Interviewer: The target is the DUF3783 domain-containing protein from Amedibacterium intestinale.

Target sequence: MKHVLIYLGDETHKKEILEKICSELNLPHTFLDDEALNQSIGYLFQINGYHKKSSKESYHMSQDLMIFKEVEDEDILKLNNAIKENGIVMERKAMLTIHNQKWSLKDLLSEIIEEHAYFKNREELKEYLIQASHFKKDAYPFLIWKAFETSYQKAYITYTEEKDPDKLAKNLEDFKKILSNMKK

Starting nanobody: QVQLVESGGGSVQAGGSLRLSCVASGDTSSIYAMGWFRQAPGKEREGVAALIIYLGVKYYADSVKGRFTVSLDNAKNTVYLQMNSLKPEDTALYYCAASRFALGPLLDPEDYDYWGQGTQVTVSA

Folding the sequences together gives this model.
């Protein structure tokens, strides 16, 4: 049976709009509270073999997430259009998979946030590499150019090979510092 | 190890739709992500859409957002690309690809380990 799970985090003002949209599109849906963060995605969708976990710990996360079970692509497109037409943004969306159904909601959302940040940082690094590729050696003092050249090579290797989000973010910031020294 | 076979290509007029399929076989349990790529004549292969199977997250190239949808059928080991509102510039050889990597740019061909032979999509004006 198709179903949509919605965790809003700090974005609770979106609840009434999303409830209206999902109802108009005949999308069965559930708004999750912070207690759901401890539970597996499989339990939250009531999948056979998944059970409620006892938890002493209380969590809260700021970011929102929508998770789709057996929702057709056409319905997801209609949902996305309706969300945009109502002037709200829901950036994080995932499909239920055989892999993620055993994850807690907290762990799944945390991993999606990290993945999203990694790609944003990598795109920013690419933009700086493109800008920096137009620099001319003759326009800069020798020592400034040598520092830039070394940093450019490291930034390029980072863009092509670095898979660790923290290392990529650090190397991006290091490159930006060098680039700031390239202006007179 | 992993074999990928695409199907569903063909000819269609602008504004039409096609659905591509990619059946995965072999050691499919090691796959982290699957993606669709395309190559027009005289152009470089470019990423179209990807699905991180492990997380359930989808990515799309800007040129196809809102028109194309990637999806997965675990029971059939099959990933799909639903292509709507097709344009002549969508004409290309479309490839299915699979990656074992946990993180990376999902629309970059360099991040994919396994490739299909491709299926032709032709969109006439």
């Amino acid at each position: 049976m198709k179903h949509v799970l919605i965790y809003l985090g700090d974005e609770t003002h979106k609840k009434e709009i999303l409830e209206k949209i999902c109802s108009e599109l005949n999308l069965p849906h559930t708004f999750l509270d912070d207690e759901a963060l401890n539970q597996s995605i499989g339990y939250l969708f009531q999948i056979n073999g998944y059970h409620k976990k006892s938890s002493k710990e209380s969590y809260h996360m700021s970011q929102d997430l929508m998770i789709f079970k057996e929702v057709e692509d056409e319905d997801i497109l209609k949902l996305n259009n309706a969300i945009k037409e109502n002037g709200i943004v829901m950036e994080r969306k995932a499909m239920l998979t055989i892999h993620n159904q055993k994850w807690s909601l907290k762990d799944l959302l945390s991993e999606i946030i990290e993945e999203h940040a990694y790609f944003k940082n990598r795109e920013e690094l690419k933009e700086y590499l493109i800008q920096a590729s137009h620099f001319k050696k003759d326009a800069y003092p020798f020592l400034i150019w040598k520092a830039f050249e070394t940093s450019y090579q490291k930034a390029y290797i980072t863009y092509t090979e670095e898979k660790d989000p923290d290392k990529l973010a650090k190397n991006l910031e290091d490159f930006k510092k060098i680039l700031s020294n390239m202006k007179k | 190890q992993v074999q990928l076979v695409e199907s569903g290509g063909g000819s269609v007029q602008a504004g039409g739709s096609l659905r591509l399929s990619c059946v995965a076989s072999g050691d499919t349990s090691s796959i982290y992500a699957m993606g669709w790529f395309r190559q027009a004549p005289g152009k470089e292969r470019e990423g179209v859409a990807a699905l991180i199977i492990y997380l359930g997250v989808k990515y799309y190239a800007d040129s196809v957002k809102g028109r194309f949808t990637v999806s997965l059928d675990n029971a059939k080991n099959t990933v799909y690309l639903q292509m709507n509102s097709l344009k002549p510039e969508d004409t290309a050889l479309y490839y299915c690809a699979a990656s074992r990597f946990a993180l990376g740019p999902l629309l970059d061909p360099e991040d994919y380990d396994y490739w299909g032979q491709g299926t032709q999509v032709t969109v006439s004006a």

Designer: All structures and binding effects here are computed predictions, not measurements.

Interviewer: What does Leu55 to Thr do in the binder's CDR2? The leucine rests on target Trp103 and Glu115, with a backbone hydrogen bond to Asn100.

Designer: It gives a predicted loss, so the starting nanobody stays. No reliable pose emerges; the smaller threonine may supply too little hydrophobic surface in this setting.

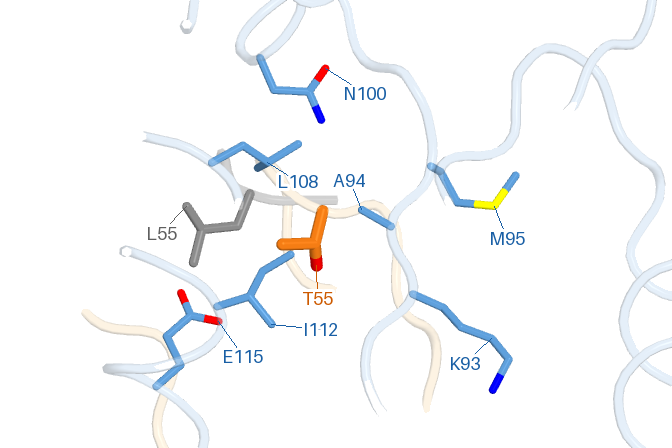
Leu55 to Thr near target Asn100 and Glu115, with the old side chain gray, the new orange and target residues blue. Dashes in these pictures mark polar contacts in a single prediction; the discussion ignores those that don't recur across predictions.

Interviewer: What if Leu55 to Thr comes with Tyr54 to Arg and, in CDR3, Asp108 to Glu? Tyr54 touches target His99 and Trp103, and Asp108 pairs with target Arg122.

Designer: This is expected to be a stronger binder and becomes the working design. Thr55 nestles among target Trp103, Leu108, Glu111 and Ile112 and hydrogen-bonds to Glu115. Arg54 lies on target Trp103 with a backbone bond to Thr97, while Glu108 forms a salt bridge with target Lys126, despite nearby Glu123. Threonine lost alone, so its fit apparently depends on one or both partners.

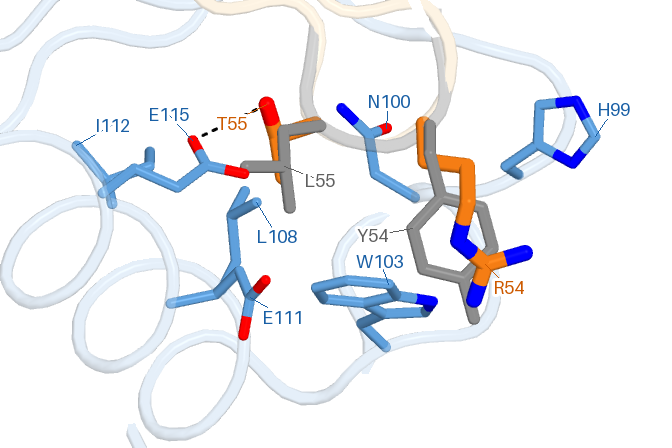
Leu55 to Thr and Tyr54 to Arg near target Trp103 and Glu115.

Interviewer: In CDR3, Leu106 contacts target Phe119, and Asp111 pairs with target Arg122. How about Leu106 to Met with Asp111 to Thr?

Designer: That is a large predicted loss, without a dependable pose. Removing the salt bridge may matter, though neither mutation is isolated.

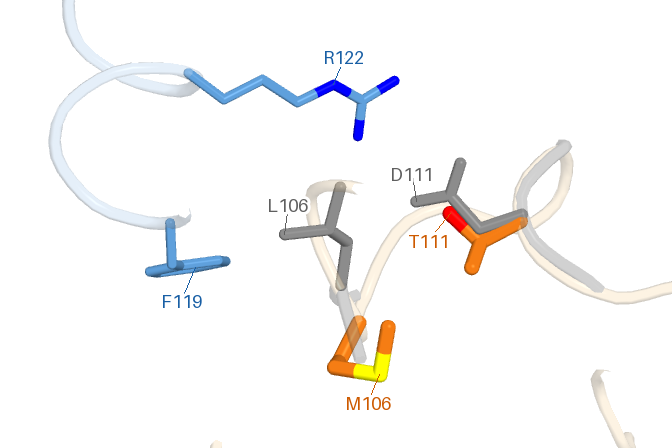
Leu106 to Met and Asp111 to Thr, overlaid on the earlier pose near target Phe119 and Arg122.

Interviewer: And Arg54 to Trp with Glu108 to Pro, replacing the residues on target Trp103 and Lys126?

Designer: The design is expected to be a much weaker binder, and its placement is uncertain. Proline cannot form the salt bridge, and tryptophan may be too bulky.

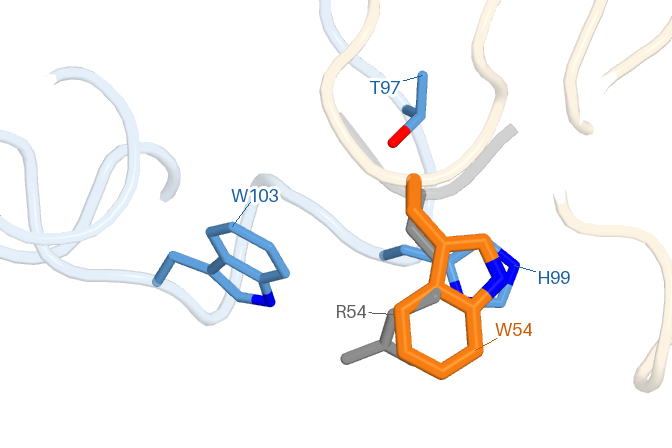
Arg54 to Trp near target Thr97, His99 and Trp103.

Interviewer: What about Arg54 to Ile, Tyr59 to Phe and CDR1's Tyr32 to Pro? Arg54 lies on target Trp103, Tyr59 meets target Phe119, and Tyr32 grazes target Glu115.

Designer: A large loss is predicted, with no trustworthy pose. Proline could distort CDR1, or isoleucine may lack arginine's reach.

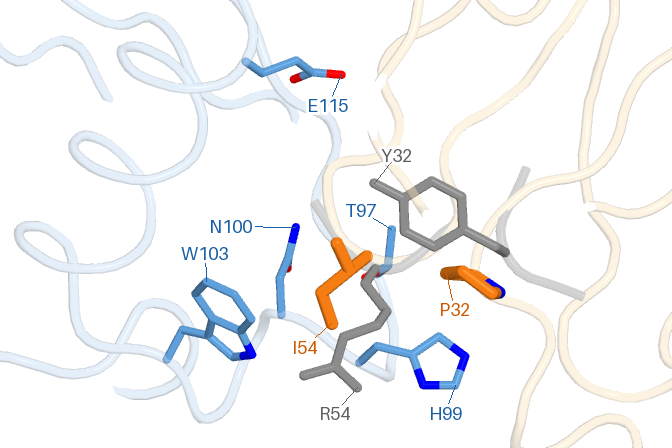
Arg54 to Ile and Tyr32 to Pro near target Trp103 and Glu115.

Interviewer: Thr55 sits among target Trp103, Ile112 and their neighbors, and the binder's Leu103 touches target Lys163. What follows from Thr55 to Tyr with Leu103 to Asn?

Designer: A much weaker binder is expected. The pose is unresolved, but a tyrosine ring plausibly crowds the space threonine fills.

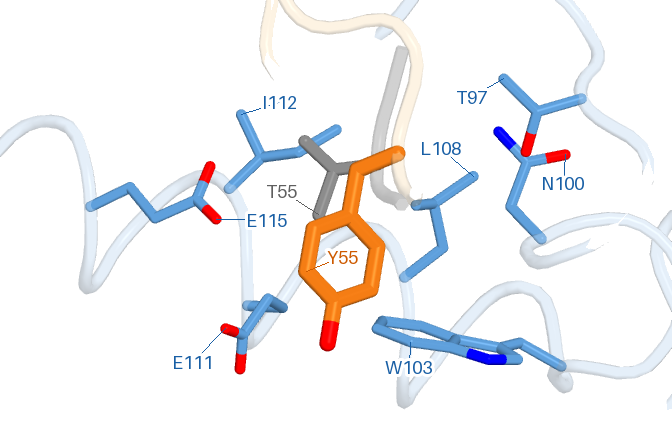
Thr55 to Tyr, overlaid on the earlier pose near target Trp103, Leu108 and Ile112.

Interviewer: CDR2's Lys58 leans on target Met95. What does Lys58 to Met do?

Designer: It brings a large predicted gain and joins the working design. Met58 lies against target Phe68, Lys93 and Ala94, and the binder's Gly66 adds a backbone bond to target Asn81. A flexible, uncharged chain probably suits this largely nonpolar patch, where burying lysine's charge would be costly.

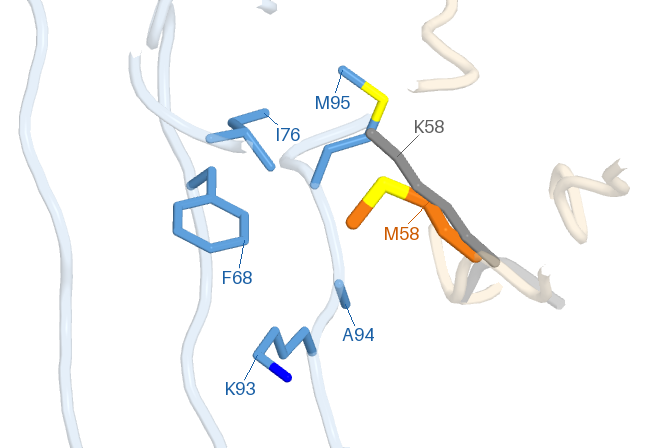
Lys58 to Met near target Phe68, Lys93 and Ala94.

Interviewer: How about Tyr59 to Arg, Phe101 to Leu and Ala102 to Pro? Tyr59 hydrogen-bonds to target His116 and touches Phe119; the two CDR3 residues skim target Lys163 and Phe119, respectively.

Designer: Predicted binding is essentially unchanged, so the working design stays. Arg59 still meets target Phe119, perhaps preserving what matters, while Leu101 and Pro102 make no lasting contact.

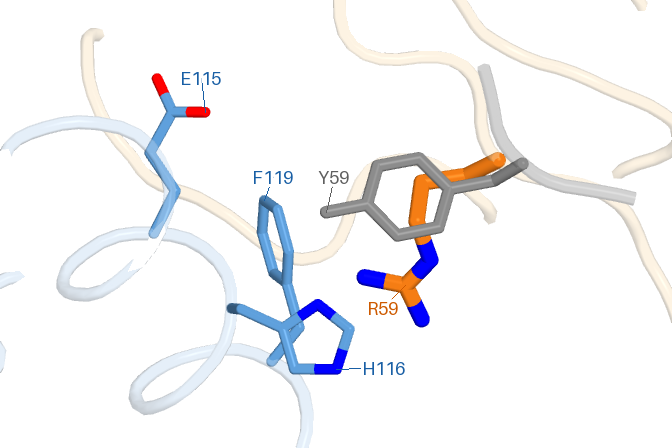
Tyr59 to Arg near target His116 and Phe119.

Interviewer: And CDR3's Glu110 to Arg, where the glutamate just brushes target Tyr159?

Designer: No real change is predicted, and Glu110 stays. Arginine only grazes target Tyr156, Tyr159 and Thr160, probably too loosely for its charge to matter.

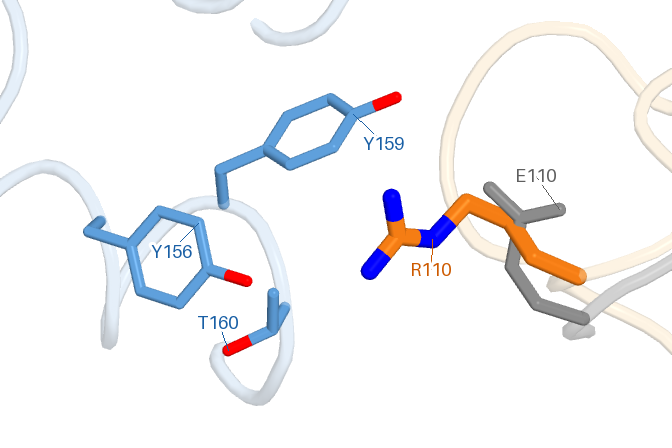
Glu110 to Arg near target Tyr156, Tyr159 and Thr160.

Interviewer: In CDR2, Leu51 touches target Met95, Val57 touches target Ile112, and Arg54 now pairs with target Glu111. What about Leu51 to Tyr, Arg54 to Asn and Val57 to Glu?

Designer: Together they give a large predicted loss. Tyr51 keeps its contact, but Asn54 lacks the salt bridge. Glu57 hydrogen-bonds to target His116 yet sits near target Glu115, so charge repulsion may contribute.

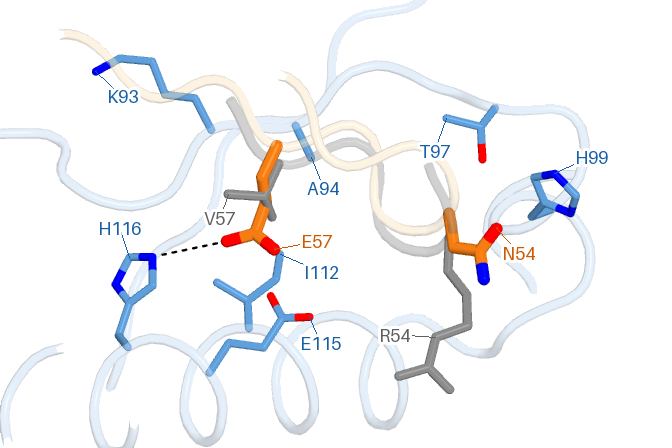
Arg54 to Asn and Val57 to Glu near target His99, Glu115 and His116.

Interviewer: What does Met58 to Tyr do against target Phe68, Lys93 and Ala94?

Designer: It is expected to make a much weaker binder. Tyrosine keeps those neighbors and adds target Met95, but CDR3 loses contact with target Tyr118 and its salt bridge to Lys126. The rigid ring may shift the whole nanobody.

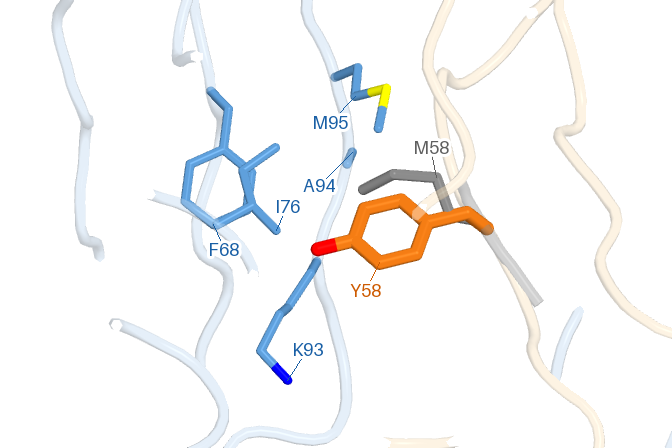
Met58 to Tyr near target Phe68 and Met95.

Interviewer: Take Arg54 to Glu, Gly56 to Asn and Asp111 to Glu. Gly56 bonds backbone to backbone with target Met95, and the others pair with target Glu111 and Arg122. What happens?

Designer: The predicted loss is large, and no convincing pose forms. Glu54 could repel target Glu111, and Asn56 may crowd the backbone pairing.

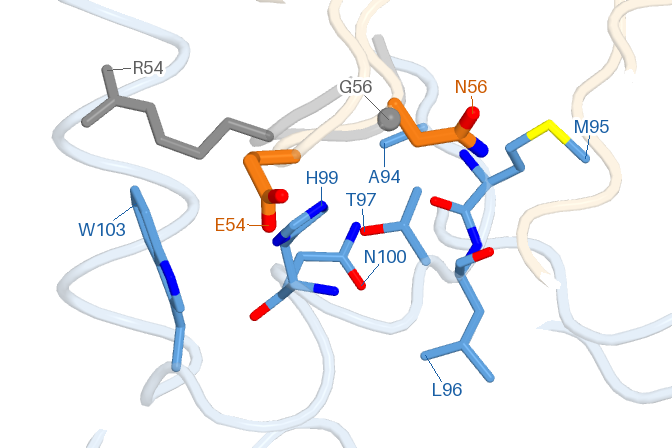
Arg54 to Glu and Gly56 to Asn, overlaid on the earlier pose near target Met95 and Trp103.

Interviewer: Val57 rests on target Ile112, and CDR3's Pro105 skims target Phe119. How do Val57 to Leu and Pro105 to Gly fare?

Designer: They give a predicted gain, and both enter the working design. Leu57 lightly touches target Ile112, Glu115, His116 and the nearby strand, while Gly105 grazes target Phe119 and Arg122. Backbone bonds appear from Met58 to target Lys93 and from Arg54 to target Thr97, suggesting that CDR2 settles better, though neither mutation can take sole credit.

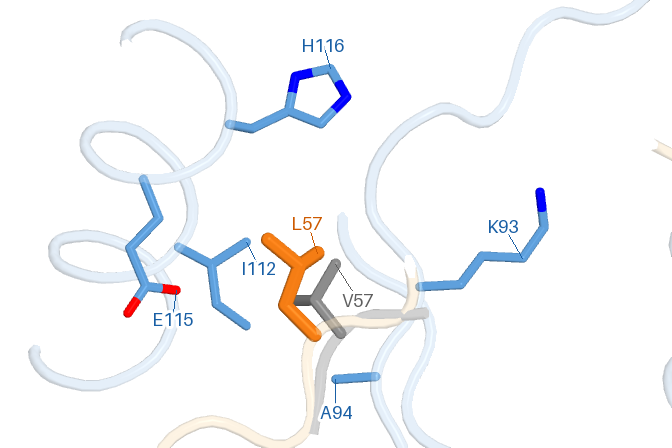
Val57 to Leu near target Lys93, Ile112 and His116.

Interviewer: What about Ile52 to Tyr with Thr55 to Tyr? Ile52 contacts target Glu115 and Phe119, and Thr55 still fills the hollow by target Leu108.

Designer: This is expected to be a far weaker binder. Tyr52 keeps both contacts. Tyr55 hydrogen-bonds to target Glu111 instead of Glu115 and misses target Leu108 and Ile112, again suggesting that the ring fits poorly.

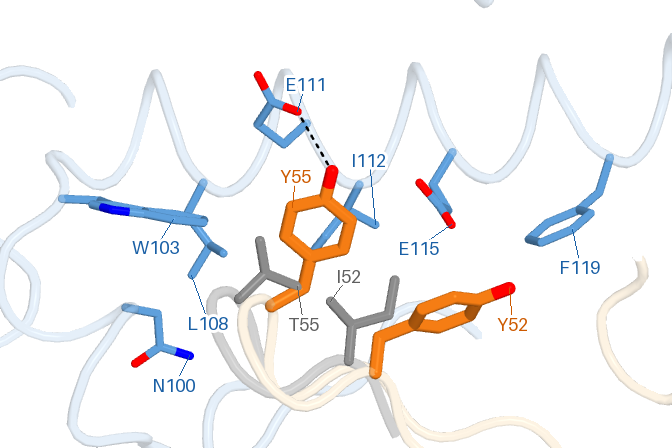
Thr55 to Tyr and Ile52 to Tyr near target Trp103, Glu111 and Phe119.

Interviewer: And Gly56 to Ala alone, at the backbone bond with target Met95?

Designer: That is a predicted loss. The bond survives and the methyl touches target Met95, but Leu51 loses that contact and Arg54 loses its bond to target Thr97. Even a methyl seems to displace the neighbors.

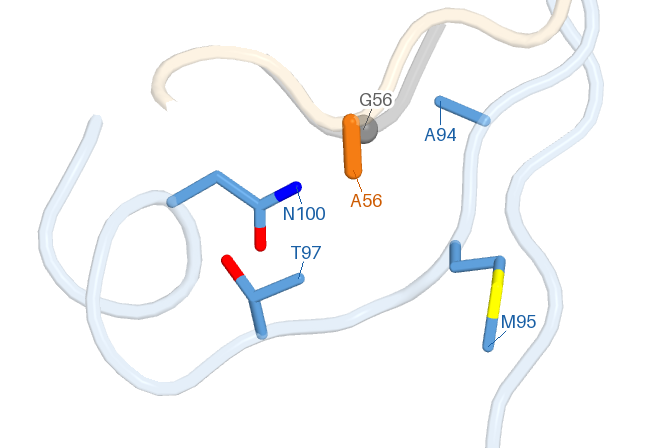
Gly56 to Ala near target Met95 and Thr97.

Interviewer: Leu106 lies against target Phe119. What does Leu106 to Gly do?

Designer: A stronger binder is expected, and it becomes the working design. Gly106 hardly reaches target Phe119, but Tyr32 gains a hydrogen bond to target Glu115, Tyr59 gains one to the backbone of target Lys120, and Leu57 settles on target His116. The local contact doesn't explain the gain; less bulk may let other loops approach.

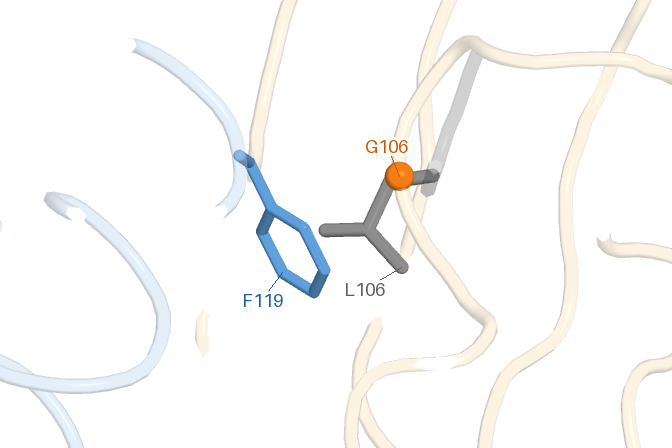
Leu106 to Gly near target Phe119.

Interviewer: How about Leu57 to Val, Tyr59 to Gly and Gly105 to Ala? Leu57 touches target Ile112, Glu115 and His116; Tyr59 spans target His116, Phe119, Lys120 and Glu123; Gly105 brushes target Phe119.

Designer: The result is a predicted loss. Val57 keeps only target Ile112, Gly59 has no stable contact, and Ala105 still brushes target Phe119. Covering less of the target's helix is the likely cost.

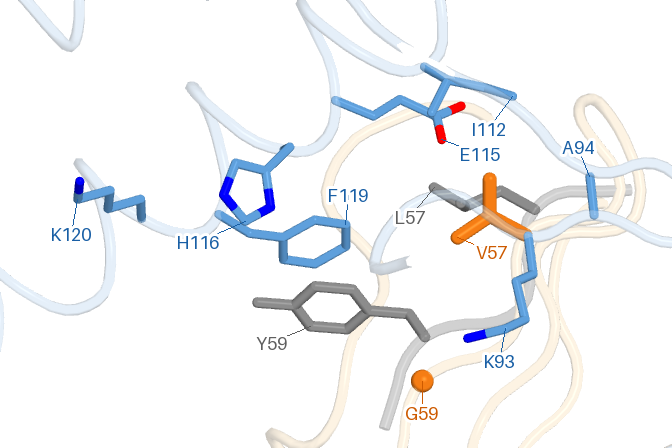
Leu57 to Val and Tyr59 to Gly near target Ile112, His116 and Phe119.

Interviewer: Which design comes out best overall?

Designer: The one carrying Tyr54 to Arg, Leu55 to Thr, Val57 to Leu, Lys58 to Met, Pro105 to Gly, Leu106 to Gly and Asp108 to Glu. It is expected to be a much stronger binder than the start, and its interface is modelled with confidence.

Final sequence: QVQLVESGGGSVQAGGSLRLSCVASGDTSSIYAMGWFRQAPGKEREGVAALIIRTGLMYYADSVKGRFTVSLDNAKNTVYLQMNSLKPEDTALYYCAASRFALGGGLEPEDYDYWGQGTQVTVSA

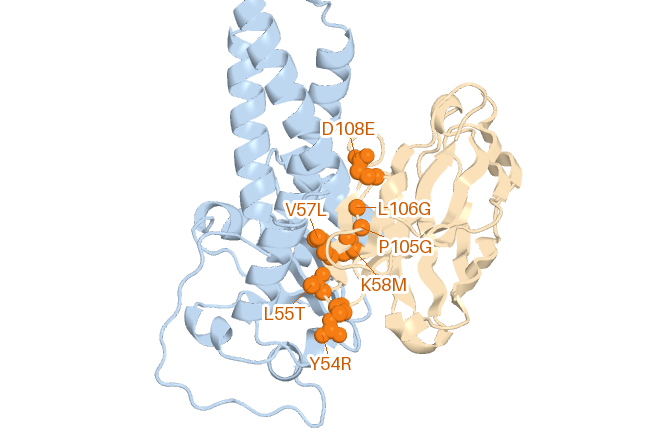
The final complex, with the target pale blue, the binder pale orange and side chains that differ from the start as orange spheres.

Interviewer: What does this target want from a binder?

Designer: The predictions favor a CDR2 that pairs its backbone with the target strand at Lys93 and Met95 while covering the helix around Glu115 and Phe119. Single mutations support flexible, nonpolar methionine at binder position 58 and glycine at 56 and 106. Combined mutations suggest arginine at 54, small polar threonine at 55 and leucine at 57, with a large residue at 59 to reach target Phe119.

In CDR3, the favored design also has glycine at 105 and acidic residues at 108 and 111, facing target Lys126 and Arg122, while 110 tolerates charge reversal. The predictions argue against tyrosine at 58 or a side chain at 56 and, less directly, against tyrosine at 55 or acidic residues at 54 and 57, beside target Glu111 and Glu115.